Substitutions in a minibinder against a UrcA family protein

The starting design is a 94-residue helical minibinder that sits with its second and third helices against a UrcA family protein from Hyphomonadaceae. Helix 2 covers the target's strand residues R38, I39, A40 and I45. Helix 3 passes the target loop holding Y42 and D43, then presents glutamates to the target's R59, R65 and R69. Every structure and change in binding described here is computed, not measured in a laboratory.

Target: MMFRFAALFAATALAAMPAAASTLFTAELQTPVEETTRIAAYDAIWICEADTCEAVLNRRTATVRVCKRVVEELGPINAFGTTSDPLTEDEITECNASLN

Starting design: NNLSPEEKEIAAELGREAVDLFVARGDYEEKHGAPKDFIKFFYQEALKILIYGVPNGLDHYLPEVHEKLQKISTRQEKAEERLEREQERLGIPQ

Predicted starting complex, target first:
């Protein structure tokens, strides 16, 4: 019952919502989660499974600044960004440095 | 985490009431032009209950709360994203 109504509303709401510049971001955790976990970070819902977390953010570009805010909640990472705009190894190092 | 079934049901009921209140308060404050950080606080609290709290049957709020939080940050985040993109185009270190 709820899934049918929620799915209908979600699908309708997504179709009616403005087409924002929302992009899927991924983060690769240094310490994997033991089971599927939801984490609130950067004002978004991150869904983590094993060493991979995903969230839809209202931005197109991955930056060290965003990464630093995300790792405050996710912990240290090995990779961060989108398919077309991943952070470099140096940027990942800078991102994690905020945790120390 | 060591809650009895009865305690979980009480917490779930309190969680439902709190989520409804925080979402409604965030909507009210947004409509009345409150400071962005104040509006965000209410949606952030709802999000925390939905994600970290005892399951309360209001998971359908998650897309709405997510969208509201992302929308509130949009102008600042888009401006920061535009600046960072321009810095990359000009070869300025980020």
């Amino acid at each position: 019952m709820m899934f049918r109504f929620a799915a209908l509303f979600a699908a309708t709401a997504l179709a009616a919502m403005p087409a924002a510049a929302s992009t899927l971001f991924t983060a690769e955790l240094q310490t994997p989660v033991e089971e599927t976990t939801r984490i609130a970070a950067y004002d978004a819902i991150w869904i983590c499974e094993a060493d991979t977390c995903e969230a839809v953010l209202n931005r197109r570009t991955a930056t060290v600044r965003v990464c630093k805010r995300v790792v405050e909640e996710l912990g240290p990472i090995n990779a961060f960004g989108t398919t077309s705009d991943p952070l470099t190894e140096d940027e990942i190092t800078e991102c994690n440095a905020s945790l120390n | 985490n060591n809650l009895s079934p009865e305690e979980k049901e009480i917490a779930a009921e309190l969680g439902r009431e709190a989520v409804d209140l925080f979402v409604a308060r965030g909507d009210y404050e947004e409509k009345h032009g409150a400071p962005k950080d104040f509006i965000k606080f209410f949606y952030q609290e709802a999000l925390k209950i939905l994600i970290y709290g005892v399951p309360n049957g209001l998971d359908h709020y998650l897309p709405e709360v997510h969208e509201k939080l992302q929308k509130i940050s949009t102008r600042q985040e888009k401006a920061e994203e535009r600046l960072e993109r321009e810095q990359e185009r000009l070869g300025i270190p980020q």

Each design is made from the parent sequence, meaning the best one so far.

Binder Y52 hydrogen-bonds to the backbone of target A40, E77 forms salt bridges with target R59 and R69, and E81 lies along target R59 to T61. What does Y52->F/E77->K/E81->K do?

Result: The design ranks far lower, with no reliable placement on the target. Lysines facing an arginine-rich surface probably suffer repulsion, although no single substitution can be blamed.

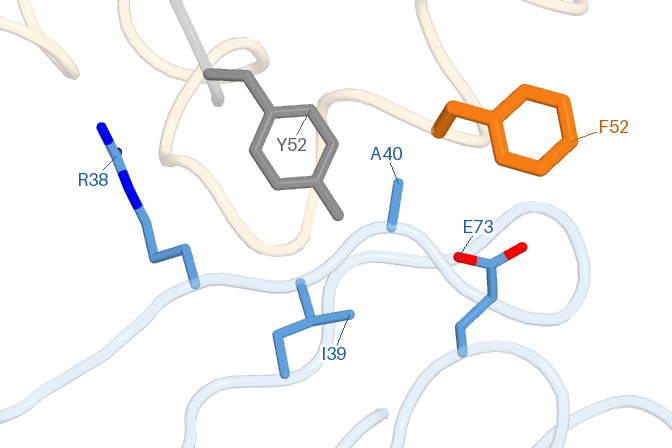
Y52->F on the parent's pose near target R38, I39 and A40, with the old side chain gray, the new one orange and target residues blue. Throughout, dashed lines are the polar contacts of just the one model drawn; only those that persist from model to model count as bonds in the text.

Binder S73, on helix 3, hydrogen-bonds to target D43. How does S73->D fare?

Result: Predicted binding weakens sharply, and the docking becomes uncertain. Two neighboring carboxylates may repel in this setting.

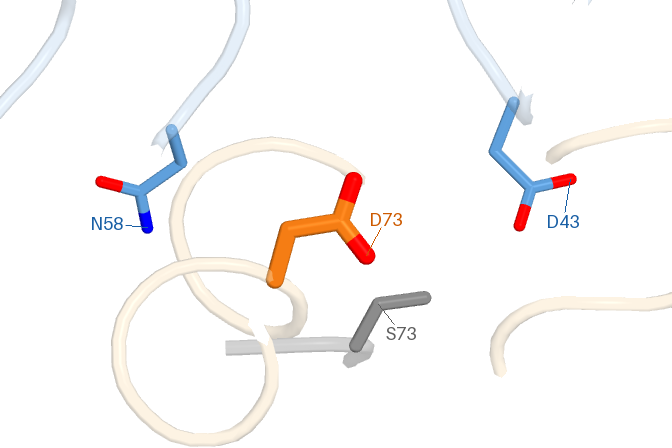
S73->D on the parent's pose, with target D43 and N58.

On helix 2, binder L47 rests against target A40 and I45. What follows from L47->K?

Result: It ranks far below the parent and has no convincing bound arrangement. Burying a charge against nonpolar side chains is likely to be costly.

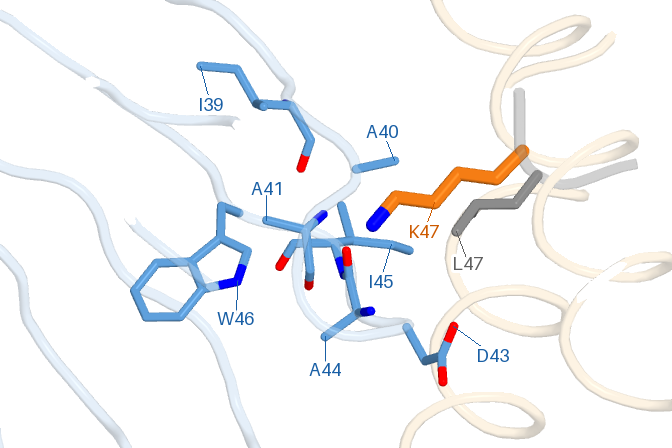
L47->K overlaid on the parent's pose, beside target I39 to W46.

Binder E81 hydrogen-bonds to target T61 and the backbone of target R60. What happens with E81->D?

Result: The substitution is predicted to weaken binding, and the pose is unreliable. Aspartate keeps the charge but is one carbon shorter, so it may not reach those partners.

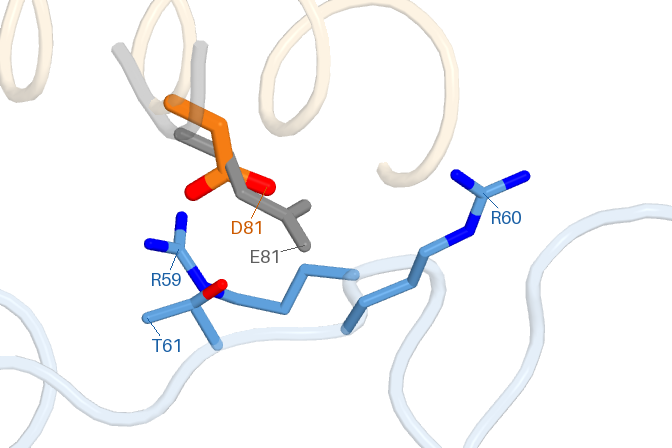
E81->D on the parent's pose, facing target R59, R60 and T61.

What about L47->D, which puts an acid where the binder's leucine meets target A40 and I45?

Result: This design ranks much lower, without a dependable docking. A carboxylate would probably have to shed water here and gain little in return.

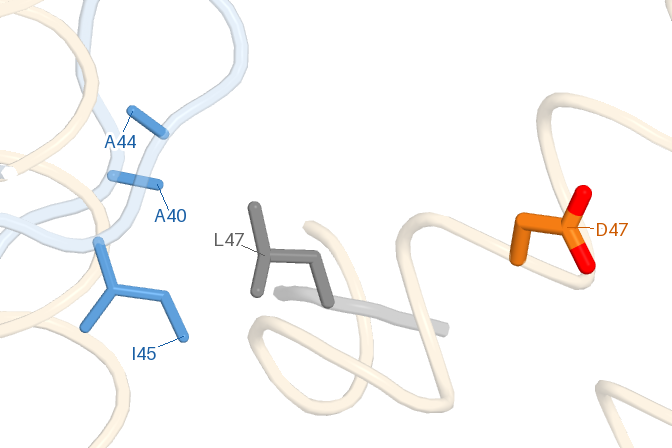
L47->D on the parent's pose, over target A40, A44 and I45.

Binder H66, on helix 3, touches target A44 and I45 and hydrogen-bonds to the backbone of target V56. What does H66->Q bring?

Result: It is predicted to strengthen binding and becomes the parent sequence. Q66 keeps the contacts with target A44 and V56 and adds a hydrogen bond to the backbone of target I45. A flexible amide, able to donate and accept, plausibly suits this exposed strand backbone. Elsewhere, binder L47 shifts onto target D43 and A44, and binder E84 loses its salt bridge to target R59.

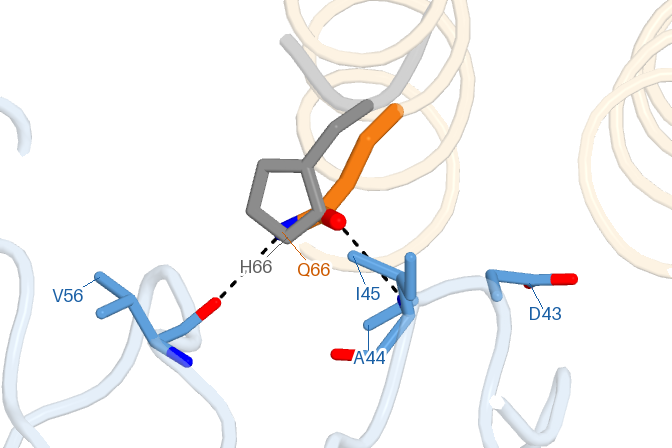
H66->Q among target D43, A44, I45 and V56.

Binder G53 lies in a loop after helix 2 and makes no lasting target contact. How does G53->I compare?

Result: It ranks far lower, and the complex is poorly defined. Contacts do not explain this; the loop may need a backbone shape that glycine adopts easily.

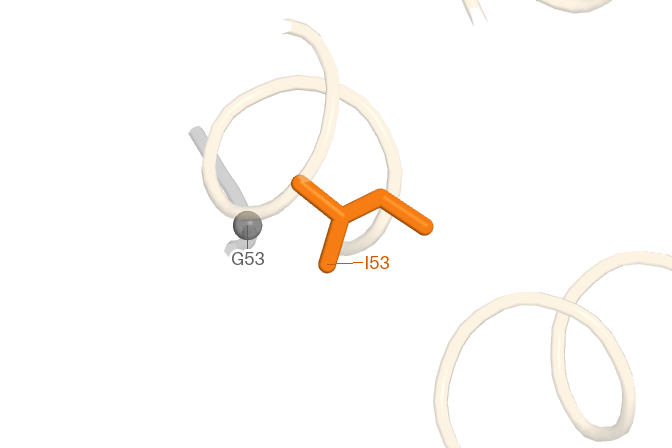
G53->I on the parent's pose, with no target residue close enough to draw.

With binder L47 now against target D43 and A44, what does L47->K do?

Result: Modelled binding is much weaker, with no trustworthy pose. The nearby acid apparently cannot compensate for the loss of nonpolar packing.

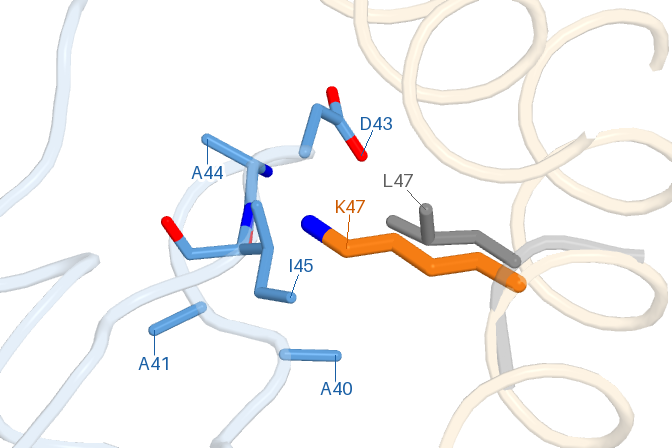
L47->K on the Q66 parent's pose, near target A40, D43, A44 and I45.

Binder S73 still hydrogen-bonds to target D43. What is the effect of S73->D in the parent carrying Q66?

Result: This time it ranks higher, and D73 joins the parent sequence. It lies against target D43 despite their like charges, while binder T74 loses a hydrogen bond to the backbone of target N58. These contacts do not account for the gain, but the reversal shows that a predicted effect can depend on a single residue elsewhere.

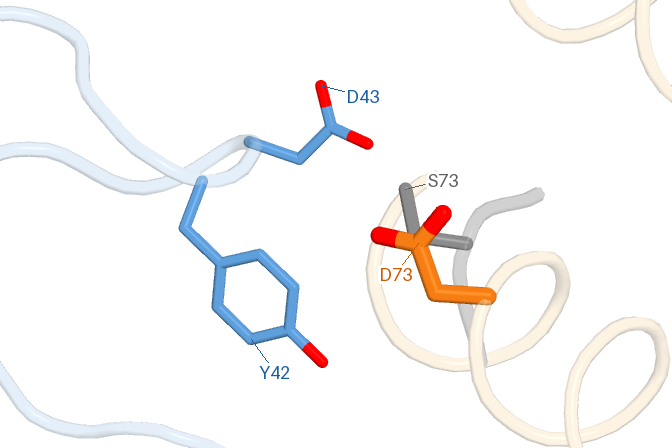
S73->D next to target Y42 and D43.

In this new parent, binder L47 again touches target D43 and A44. Where does L47->K rank?

Result: It falls far below the parent, and its placement is uncertain. Lysine still seems a poor fit for a packed position.

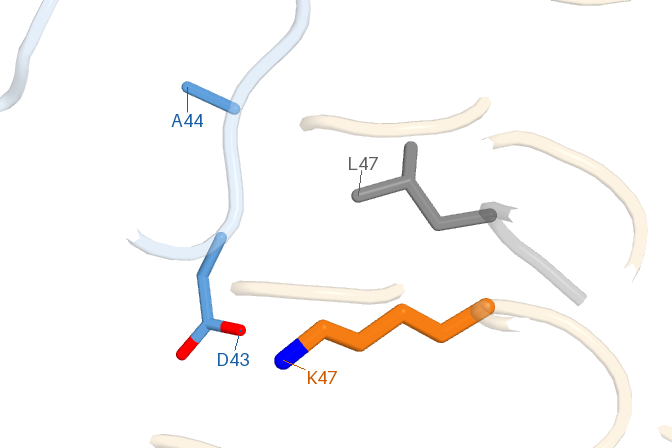
L47->K on the D73 parent's pose, with target D43 and A44.

Binder D27, on helix 1, has no regular target partner, L47 touches target D43 and A44, and D73 adjoins target D43. What comes of D27->Q/L47->F/D73->R?

Result: The combination is predicted to strengthen binding, and all three are carried forward. F47 spreads over target A40, D43, A44 and I45. R73 lies against target Y42 and forms a salt bridge with target D43, though it nears the like-charged target R69. Q27 stays off the interface. Broader packing and charge pairing may both help, but this design cannot separate them.

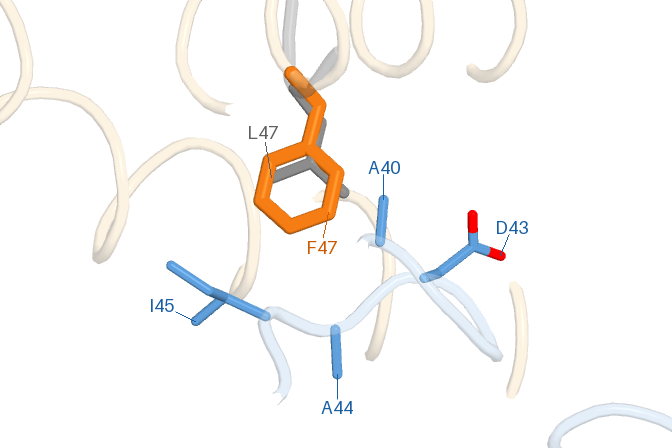
L47->F against target A40, D43, A44 and I45.

Binder E67, on helix 3, has no consistent contact with the target. Does E67->S matter?

Result: Predicted binding is essentially unchanged, so the parent keeps E67. Serine finds no partner either, which probably explains the tolerance.

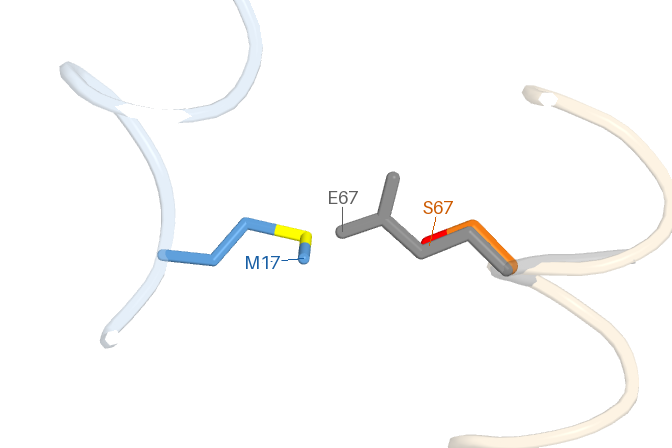
E67->S near target M17, with the parent laid onto the new pose.

Binder Y43, on helix 2, also lacks a consistent target contact. Does Y43->R matter?

Result: The design ranks far lower and docks unreliably. No direct contact accounts for this; the tyrosine may support the binder's own fold.

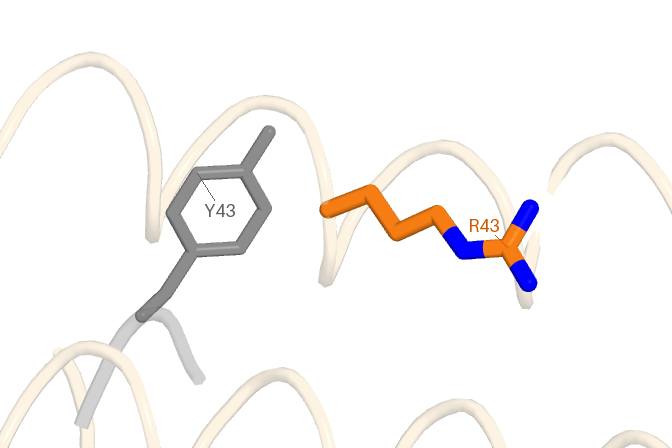
Y43->R on the parent's pose, with no target residue within drawing range.

Binder F47 covers target A40, D43, A44 and I45. What happens with F47->K?

Result: A large weakening of binding is predicted, with no clear bound arrangement. A thin, charged chain presumably cannot replace the ring's broad nonpolar face.

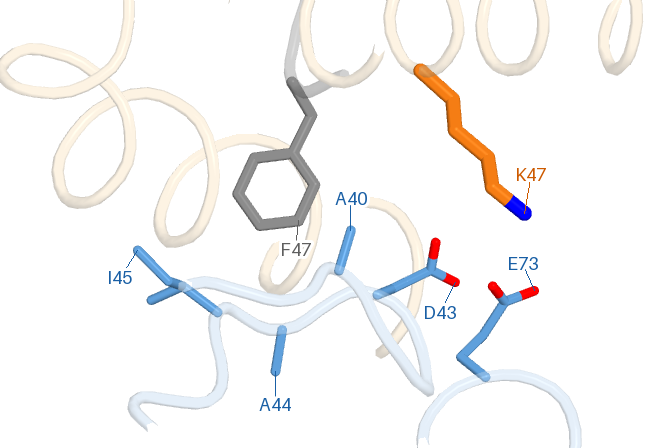
F47->K on the parent's pose, over target A40, D43, A44 and I45.

Binder R73 pairs with target D43 and leans on target Y42. How does R73->D fare?

Result: It ranks much lower. D73 still touches target Y42 and gains a salt bridge to target R69, but puts negative charge beside target D43. Farther away, binder I51 leaves target I39, and binder D59 loses a salt bridge to target R38. This isolates arginine as the favored choice of the two in this parent, probably because it complements target D43.

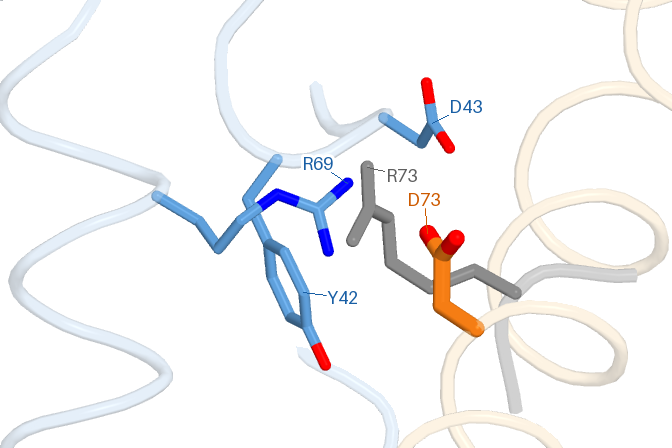
R73->D with target Y42, D43 and R69.

Binder F47 sits on the target patch around A40, E67 has no target partner, and R73 pairs with target D43. What does F47->K/E67->S/R73->D do?

Result: Computed binding is far weaker, and no dependable pose emerges. F47->K and R73->D each rank far lower alone, so both likely contribute.

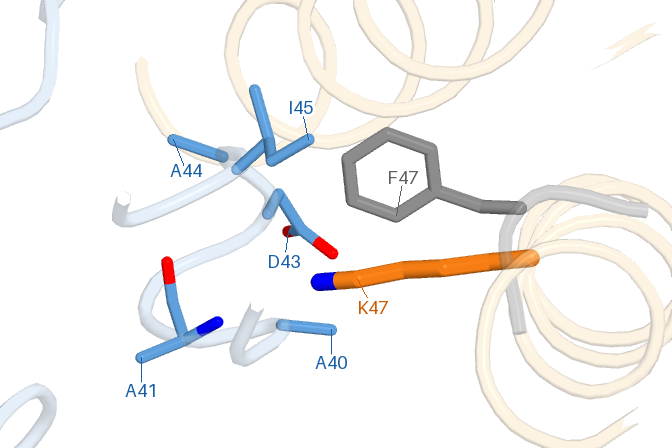
F47->K from the triple substitution, on the parent's pose near target A40, D43 and I45.

Binder Y52 rests on target I39 and A40 and hydrogen-bonds to the latter's backbone. What follows from Y52->N?

Result: The design ranks far below the parent, and its position on the target is uncertain. Asparagine can hydrogen-bond, but probably lacks the reach and packing surface of tyrosine.

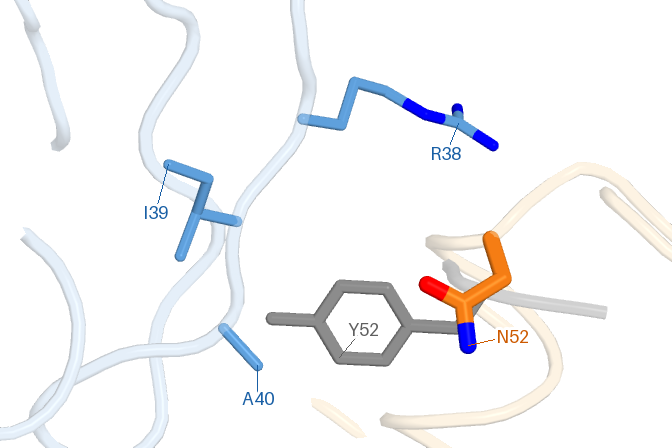
Y52->N beside target R38, I39 and A40.

The best design overall carries D27->Q/L47->F/H66->Q/S73->R. It ranks far higher than the starting design, and its interface is predicted with confidence.

Final design: NNLSPEEKEIAAELGREAVDLFVARGQYEEKHGAPKDFIKFFYQEAFKILIYGVPNGLDHYLPEVQEKLQKIRTRQEKAEERLEREQERLGIPQ

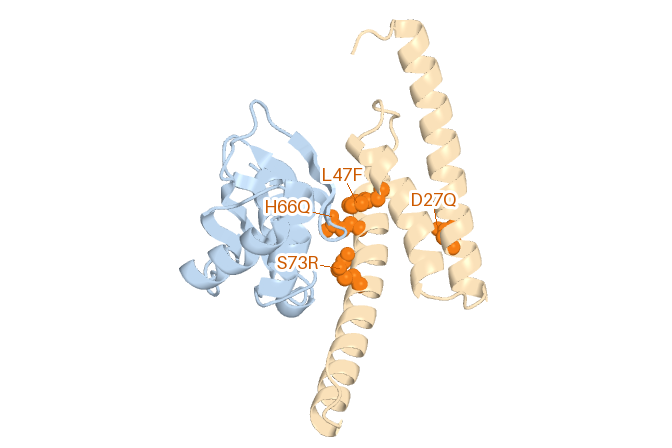
The final complex, with the target pale blue, the binder pale orange and the substituted side chains as orange spheres.

What, then, does this target want from a binder? On helix 2, the predictions favor large nonpolar or aromatic side chains, with binder F47, I51 and Y52 covering target I39, A40 and I45. On helix 3, they favor amides that hydrogen-bond to the target's backbone, as binder Q66 and Q70 do, although Q70 is never varied.

The modelled interface also matches charges. Binder K40 and R73 pair with target D43, while binder D59, E77 and E84 meet target R38, R59 and R65, respectively. Of these, only position 73 is tested alone, and the effect of aspartate there depends on the surrounding sequence.

The predictions argue against lysine or aspartate at binder position 47, asparagine at 52, a shorter acid at 81 and, less certainly, lysines facing the target's arginines. They also favor keeping binder Y43 and G53, since a residue without a lasting target contact is not necessarily free to change.